# Designing a minibinder against a nucleotidyl transferase domain

The target is a bacterial polymerase nucleotidyl transferase domain-containing protein, or possibly one domain of it.

Target sequence: MVDPTVVTVVRNYLQTLHDYGLEVRFGVVFGSWGHGKADEWSDIDLLVVSPRFDNQRNRRDVDLLWRLAARSDSRIEPIPCGERQWLEDNSSAIVEIARREGEPIHLPGQDNVVDAQNK

Starting binder, 66 residues: SRERVRARREVKDLVAEGTDPAETRRRVNAVFRRVAGQLSPEARAALASIDPTPENLTEIKRLMLQ

Predicted complex (target, then binder):
């Protein structure tokens, strides 16, 4: 169970990525914050799931990931993950840890917006 | 240690905000030198050869904090 203040920080970071043009499906908080063993010195390990990472990783997108993390909360450690990679890749230990132990975080209002979009 | 965590965050900010690769390398190397006494010889050697780019920040973290 992830600390609500960390959830808020991550949600705002994901929204900022979206506002800067990086399409984000969701983030996954894992590592020490993902299973409640974090302290003030712990990084926020965050898998950033995006279709932008399904093919070649664009240096510009990776640069943006880190630049906006530094401006949002210096504890954020973003790891790019393709959308297909999240669904299908069983060879990455980091992705498997995030699936098993991580908490998915969606863009602010996205869950509500998805329902509204269907109407 | 606290100093190594602080140093790692400093490197992250330098790399994320840097616009000039030579200046970024110089500033990042200064941080590595400041904490060199807290690093294994293997970590120091690896950090000396790694490019301080956003793509390498995760590996740099591993080397600095082990």
């Amino acid at each position: 169970m992830v600390d609500p203040t960390v959830v808020t920080v991550v949600r705002n970071y994901l929204q900022t990525l979206h506002d800067y043009g990086l399409e984000v499906r969701f983030g996954v908080v894992f590592g020490s914050w993902g299973h409640g063993k974090a302290d003030e010195w712990s990084d926020i390990d965050l898998l950033v799931v995006s279709p932008r990472f399904d093919n070649q990783r664009n240096r510009r997108d990776v640069d943006l990931l880190w630049r906006l993390a530094a401006r949002s909360d210096s504890r954020i450690e973003p790891i790019p993950c393709g959308e297909r990679q999240w669904l299908e890749d069983n060879s990455s230990a980091i992705v498997e840890i995030a699936r098993r132990e991580g908490e998915p975080i969606h863009l602010p209002g996205q869950d509500n917006v998805v329902d509204a979009q269907n109407k | 240690s606290r100093e190594r965590v602080r140093a790692r965050r400093e490197v992250k900010d330098l790399v994320a905000e840097g616009t000039d690769p030579a200046e970024t390398r110089r500033r990042v190397n200064a941080v590595f030198r400041r904490v060199a006494g807290q690093l294994s010889p293997e970590a120091r050697a690896a950090l000396a050869s790694i490019d301080p780019t956003p793509e390498n920040l995760t590996e740099i973290k591993r080397l600095m904090l082990q």

The target site combines a helical face carrying W66 and A70, an acidic patch of D43, D45 and E77 beside I79, and a loop bearing W41. The binder approaches with helix 1 (R2, V5, R8, R9, K12, A16) and helix 4 (P54, L57, K61).

All structures and outcomes here are computed, not measured. Each mutant is made from and compared with the template, the best binder so far.

## Mutant 1

Problem: Binder K12 rests on target W66, forms a salt bridge with E77 and hydrogen-bonds to the S74 and I76 backbone. K12R would impair recognition. True?

Solution: True, predicted recognition is impaired. No reliable pose emerges, perhaps because arginine's broad head fits poorly where lysine's compact tip meets the backbone.

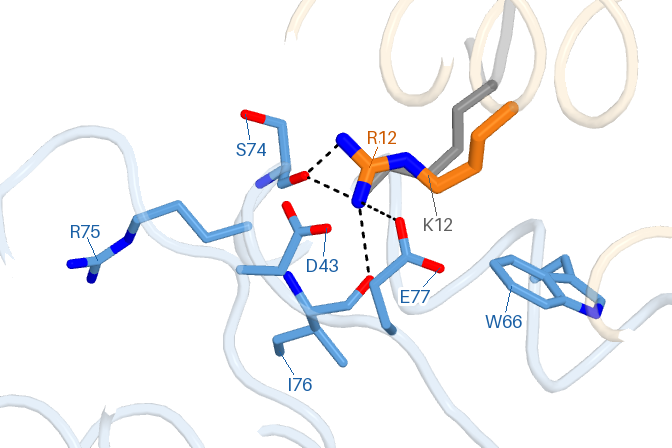
K12R near target W66, S74 and E77, with the old side chain gray, the new orange and target residues blue. Dashes in these pictures mark polar contacts in a single prediction; the description keeps to bonds found in a majority of the models.

## Mutant 2

Problem: Binder V5 lies against target W41, and K12 and A16 against target W66. Does V5L/K12L/A16K enhance binding?

Solution: No, it reduces predicted binding. Placement is uncertain. Leucine cannot make lysine's polar bonds, a plausible cost, though the other mutations may contribute.

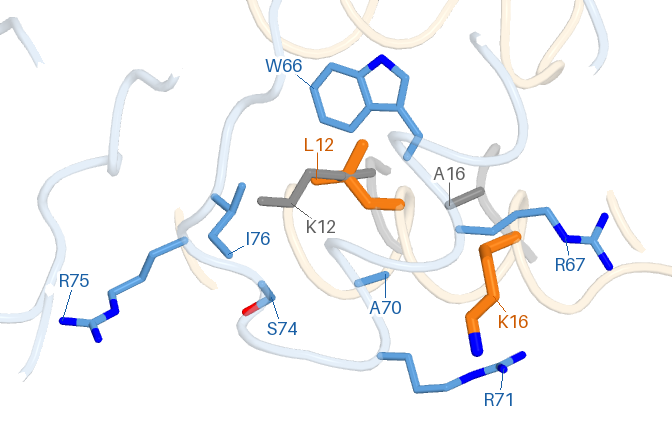
K12L and A16K near target W66, A70 and S74.

## Mutant 3

Problem: Binder R8 pairs with target E77, while binder L57 leans on target W66. What is the binding outcome of R8W/L57M?

Solution: A predicted reduction. The new contacts cannot be trusted; the salt bridge may be lost without compensation on this template.

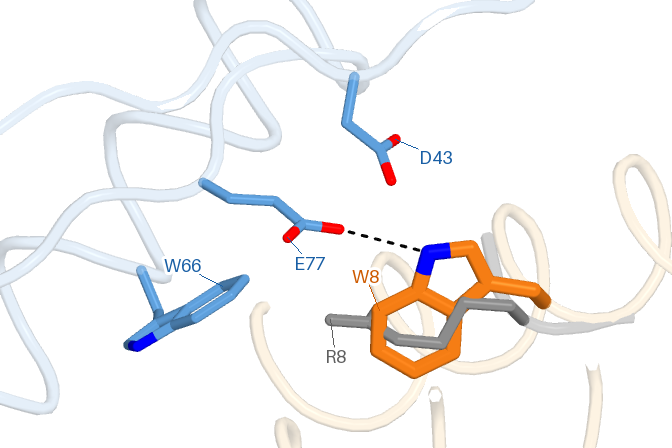
R8W beside target D43, W66 and E77.

## Mutant 4

Problem: Binder V5 contacts target W41, and T58 in helix 4 grazes target W66. Tighter or looser binding after V5R/T58R?

Solution: Neither, really, as modelled, so the template stays. R58 forms salt bridges with target D45 and E77 and meets I79, while R5 only brushes target W41. A gain and a loss may cancel.

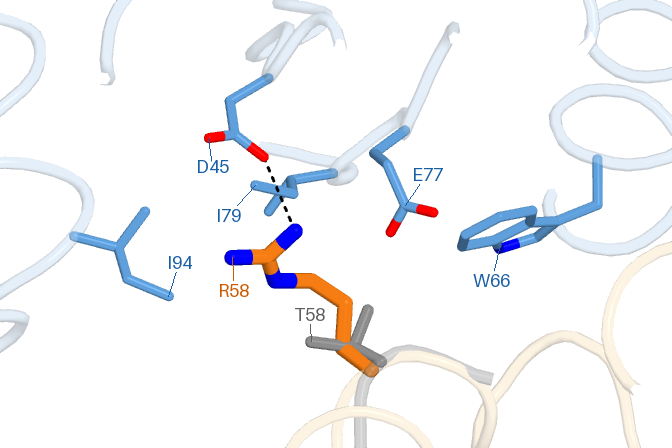
T58R near target D45, E77 and I79.

## Mutant 5

Problem: Binder A16 and L57 touch target W66, and binder E17 skims target R67, A70 and R71. A16L/E17D/L57G would impair recognition. True?

Solution: True, recognition is expected to suffer. No dependable arrangement appears. Glycine removes a packing side chain and may loosen helix 4, while leucine may crowd target W66.

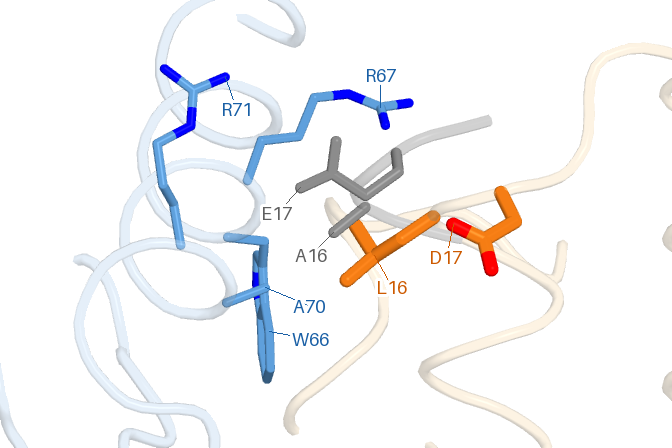
A16L and E17D facing target W66, R67, A70 and R71.

## Mutant 6

Problem: Binder D13 scarcely reaches target A70, and A16 sits against target W66. Does D13E/A16F enhance binding?

Solution: No, computed binding weakens. The pose is unresolved. Phenylalanine may be too bulky at position 16, but its effect is not isolated.

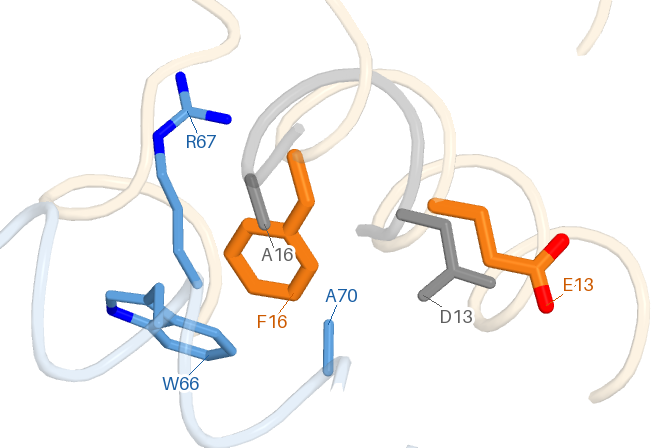
D13E and A16F near target W66, R67 and A70.

## Mutant 7

Problem: Binder E17 lightly touches target R67, A70 and R71, as E55 in helix 4 does target R59 and V62. What is the binding outcome of E17L/E55S?

Solution: A predicted improvement, and both mutations enter the template. L17 settles onto target A70, while S55 only grazes target V62. Nonpolar packing may help, as may shedding negative charge near an acidic site.

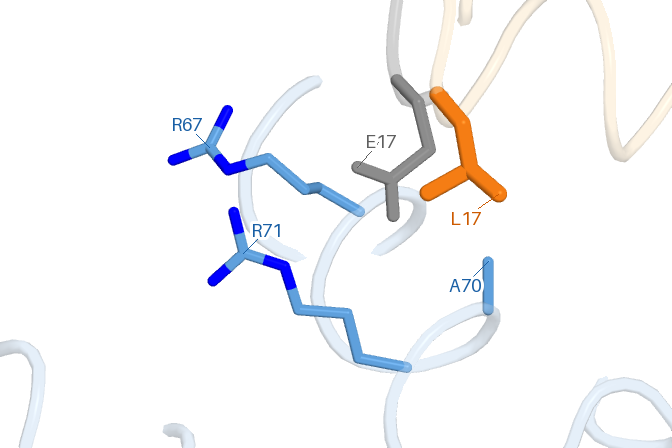
E17L beside target R67, A70 and R71.

## Mutant 8

Problem: Binder R2 lies on target W41, K12 bonds to target S74 and E77, and both K12 and L57 contact target W66. Tighter or looser after R2V/K12L/L57R?

Solution: Far looser, by prediction. No credible pose is found. Plausibly, the mutant removes charge where the target complements it and adds charge where nonpolar packing fits.

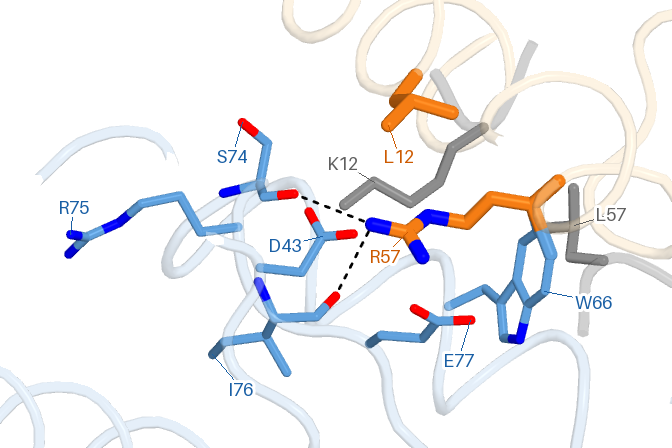
K12L and L57R around target W66, S74 and E77.

## Mutant 9

Problem: Binder V5 now just brushes target W41, L17 covers target A70, and binder loop residue I50 makes no lasting contact. V5L/L17E/I50L would impair recognition. True?

Solution: True, modelled recognition is impaired. Neither new leucine holds a target contact, and E17 still meets target A70. The contacts explain little, though glutamate may suit that nonpolar spot less well.

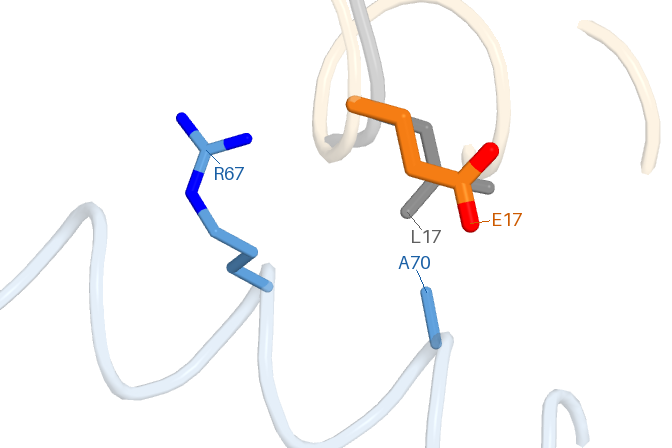
L17E next to target R67 and A70.

## Mutant 10

Problem: Binder R8 pairs with target E77; binder R9 pairs with target D43 and hydrogen-bonds to the W41 backbone. Does R8E/R9K enhance binding?

Solution: No, it greatly reduces predicted binding. The binder's position is uncertain. E8 probably repels the acidic patch, and lysine may not reproduce R9's bonds.

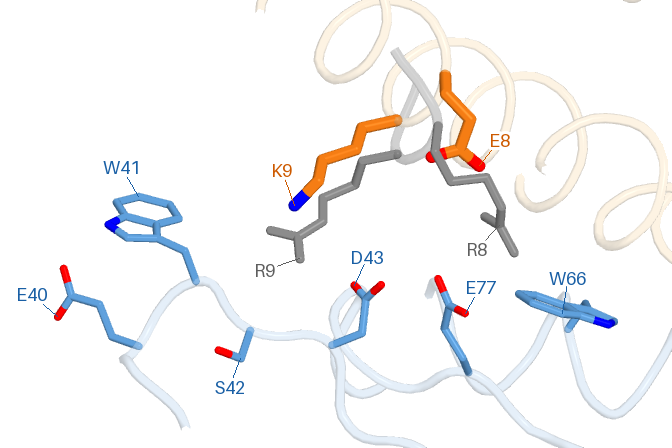
R8E and R9K near target W41, D43 and E77.

## Mutant 11

Problem: Binder D13, in helix 1, now makes glancing contact with target S74. What is the binding outcome of D13L?

Solution: A computed improvement, and L13 joins the template. It packs against target A70, while binder K12 gains a salt bridge to target D43 and packing against E77. Leucine likely extends the nonpolar contact while removing an unhelpful charge.

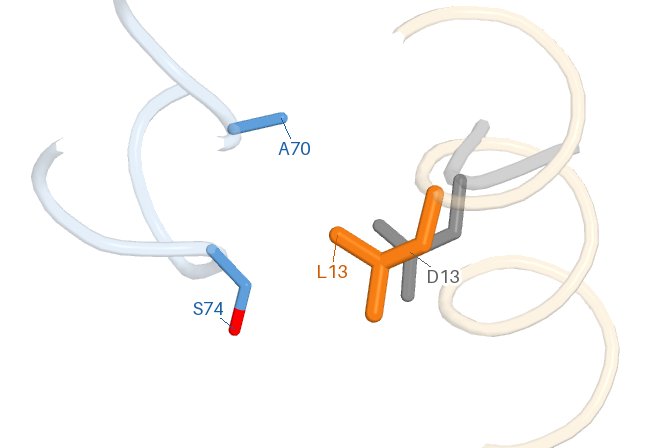
D13L beside target A70 and S74.

## Mutant 12

Problem: Binder R6 rests on target W41, and R9 bonds to target W41 and D43. Binder P54 fits against target D63 and W66, its backbone hydrogen-bonding to the latter. Tighter or looser after R6T/R9Y/P54Q?

Solution: Much looser, as predicted. There is no trustworthy pose. Losing positive charge and proline's compact fit could disturb both contacting helices.

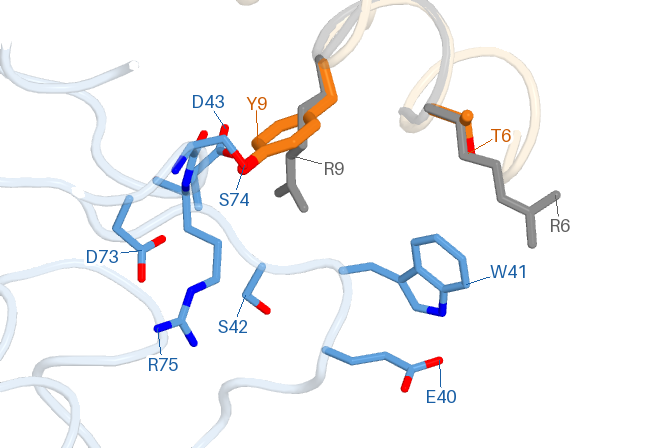
R6T and R9Y, overlaid on the template's pose, near target W41 and D43.

## Mutant 13

Problem: Binder A16 and L57 meet target W66 from different helices. A16P/L57M would impair recognition. True?

Solution: True, predicted recognition falls sharply. Placement is unreliable. Proline may distort helix 1 in a way these surrounding residues cannot accommodate.

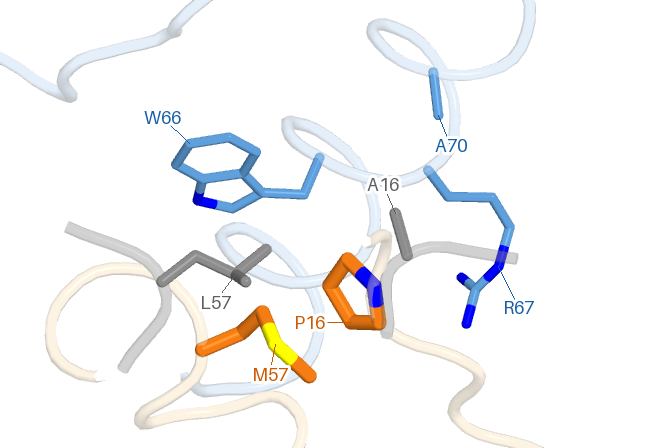
A16P and L57M, overlaid on the template's pose, near target W66, R67 and A70.

## Mutant 14

Problem: Binder R2 contacts target W41, and T58 grazes target W66. Binder K12 engages target D43, W66, S74, I76 and E77. Does R2F/K12T/T58S enhance binding?

Solution: No, modelled binding drops greatly. F2 keeps target W41 and S58 hydrogen-bonds to target E77, but T12 retains only target W66. Binder R8 switches from target E77 to D43, and binder K61 loses target D45. Threonine is probably too short, besides being uncharged, to sustain lysine's network.

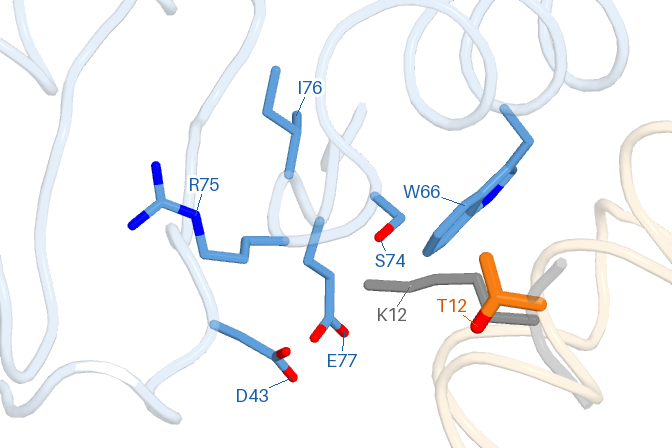
K12T among target D43, W66, S74 and E77.

## Mutant 15

Problem: Binder R8 forms a salt bridge with target E77, while A16 and L57 touch target W66. What is the binding outcome of R8W/A16P/L57M?

Solution: A predicted improvement, and all three are kept. W8 lies against target E77 and hydrogen-bonds to it, P16 spans target W66 and A70, and M57 holds target W66. Binder K61 trades target D45 for E77, and binder R9 exchanges its bridge to target D43 for packing on W41.

Only R8W separates this from mutant 13, so tryptophan makes the difference here. Yet R8W/L57M fares worse in mutant 3, suggesting that these residues depend on their neighbours.

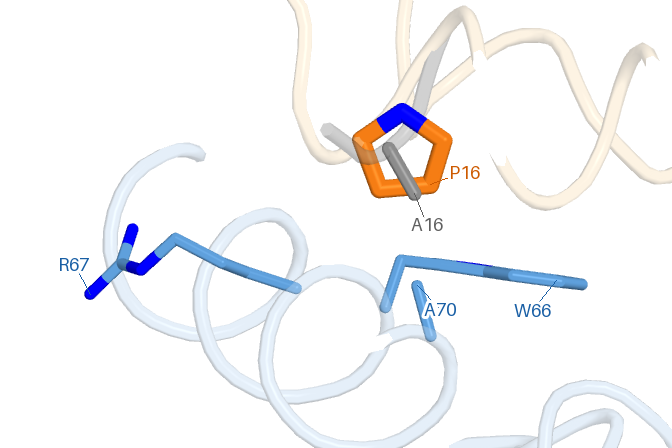
A16P facing target W66, R67 and A70.

## Mutant 16

Problem: Binder R6 leans on target W41, while binder L14 and T58 have no persistent target contact. Tighter or looser after R6I/L14I/T58R?

Solution: Tighter, by prediction, and all three enter the template. R58 reaches target I79, I6 skims target W41, and I14 stays out of contact. Binder W8 adds a hydrogen bond to target D43, though V5's packing and R9's hydrogen bond with target W41 disappear. Arginine's reach and charge plausibly suit the acidic patch's edge.

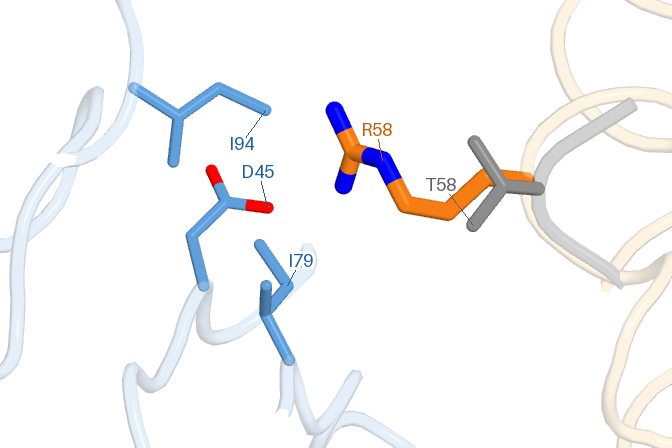
T58R near target D45, I79 and I94.

## Mutant 17

Problem: Binder I6 brushes target W41, and binder K61 forms salt bridges with target D43 and E77. I6W/K61R would impair recognition. True?

Solution: True, computed recognition is severely impaired. No convincing pose remains. Arginine may not fit lysine's niche, or tryptophan may crowd the target loop.

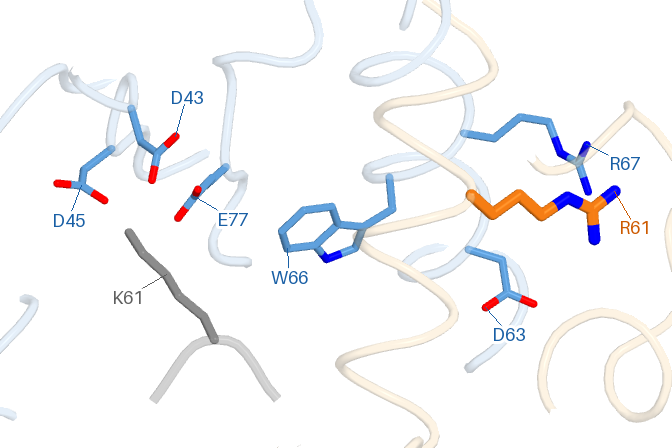
K61R, overlaid on the template's pose, near target D43, D45 and E77.

## Mutant 18

Problem: Binder R58 lies against target I79. Does R58T enhance binding?

Solution: No, it sharply reduces predicted binding. The pose becomes uncertain. This lone reversal shows that the template relies on R58, probably for its length and charge, although mutant 4 shows no net gain from it alongside V5R.

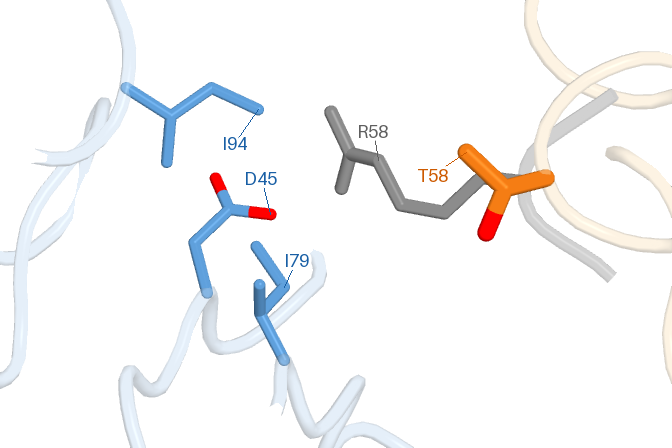
R58T, overlaid on the template's pose, near target D45, I79 and I94.

## What the target wants

The best design is mutant 16, carrying R6I, R8W, D13L, L14I, A16P, E17L, E55S, L57M and T58R. It is predicted to bind far better than the start, with a confidently modelled interface.

Final sequence: SRERVIAWREVKLIVPLGTDPAETRRRVNAVFRRVAGQLSPEARAALASIDPTPSNMREIKRLMLQ

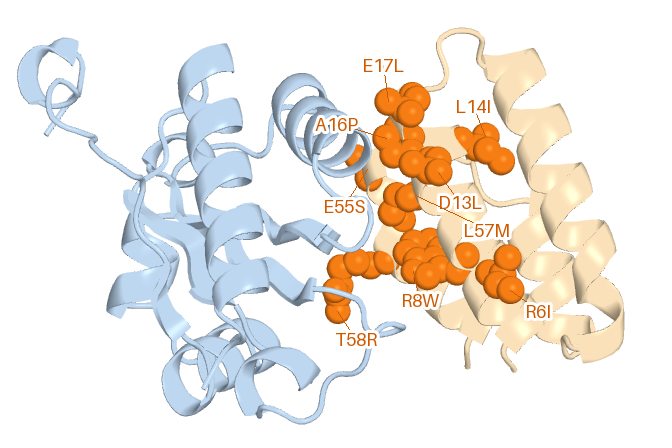
The final complex, with the target pale blue, the binder pale orange and side chains changed from the start as orange spheres.

The predictions favor lysines at binder positions 12 and 61 to pair with target D43 and E77, and arginine at 58 to reach target I79. Over target W66 and A70 they favor nonpolar side chains: binder L13, P16, L17, P54 and M57. Binder R2 and R9 cover target W41. Tryptophan at position 8 hydrogen-bonds to the acidic patch, but W8, P16 and M57 are favored as a set, since the pairs tried fare worse.

The predictions argue against replacing K12 or shortening R58. Less certainly, because these mutations come in groups, they disfavor acidic residues at 8 or 17, long or bulky side chains at 16, glycine or arginine at 57, and arginine at 61.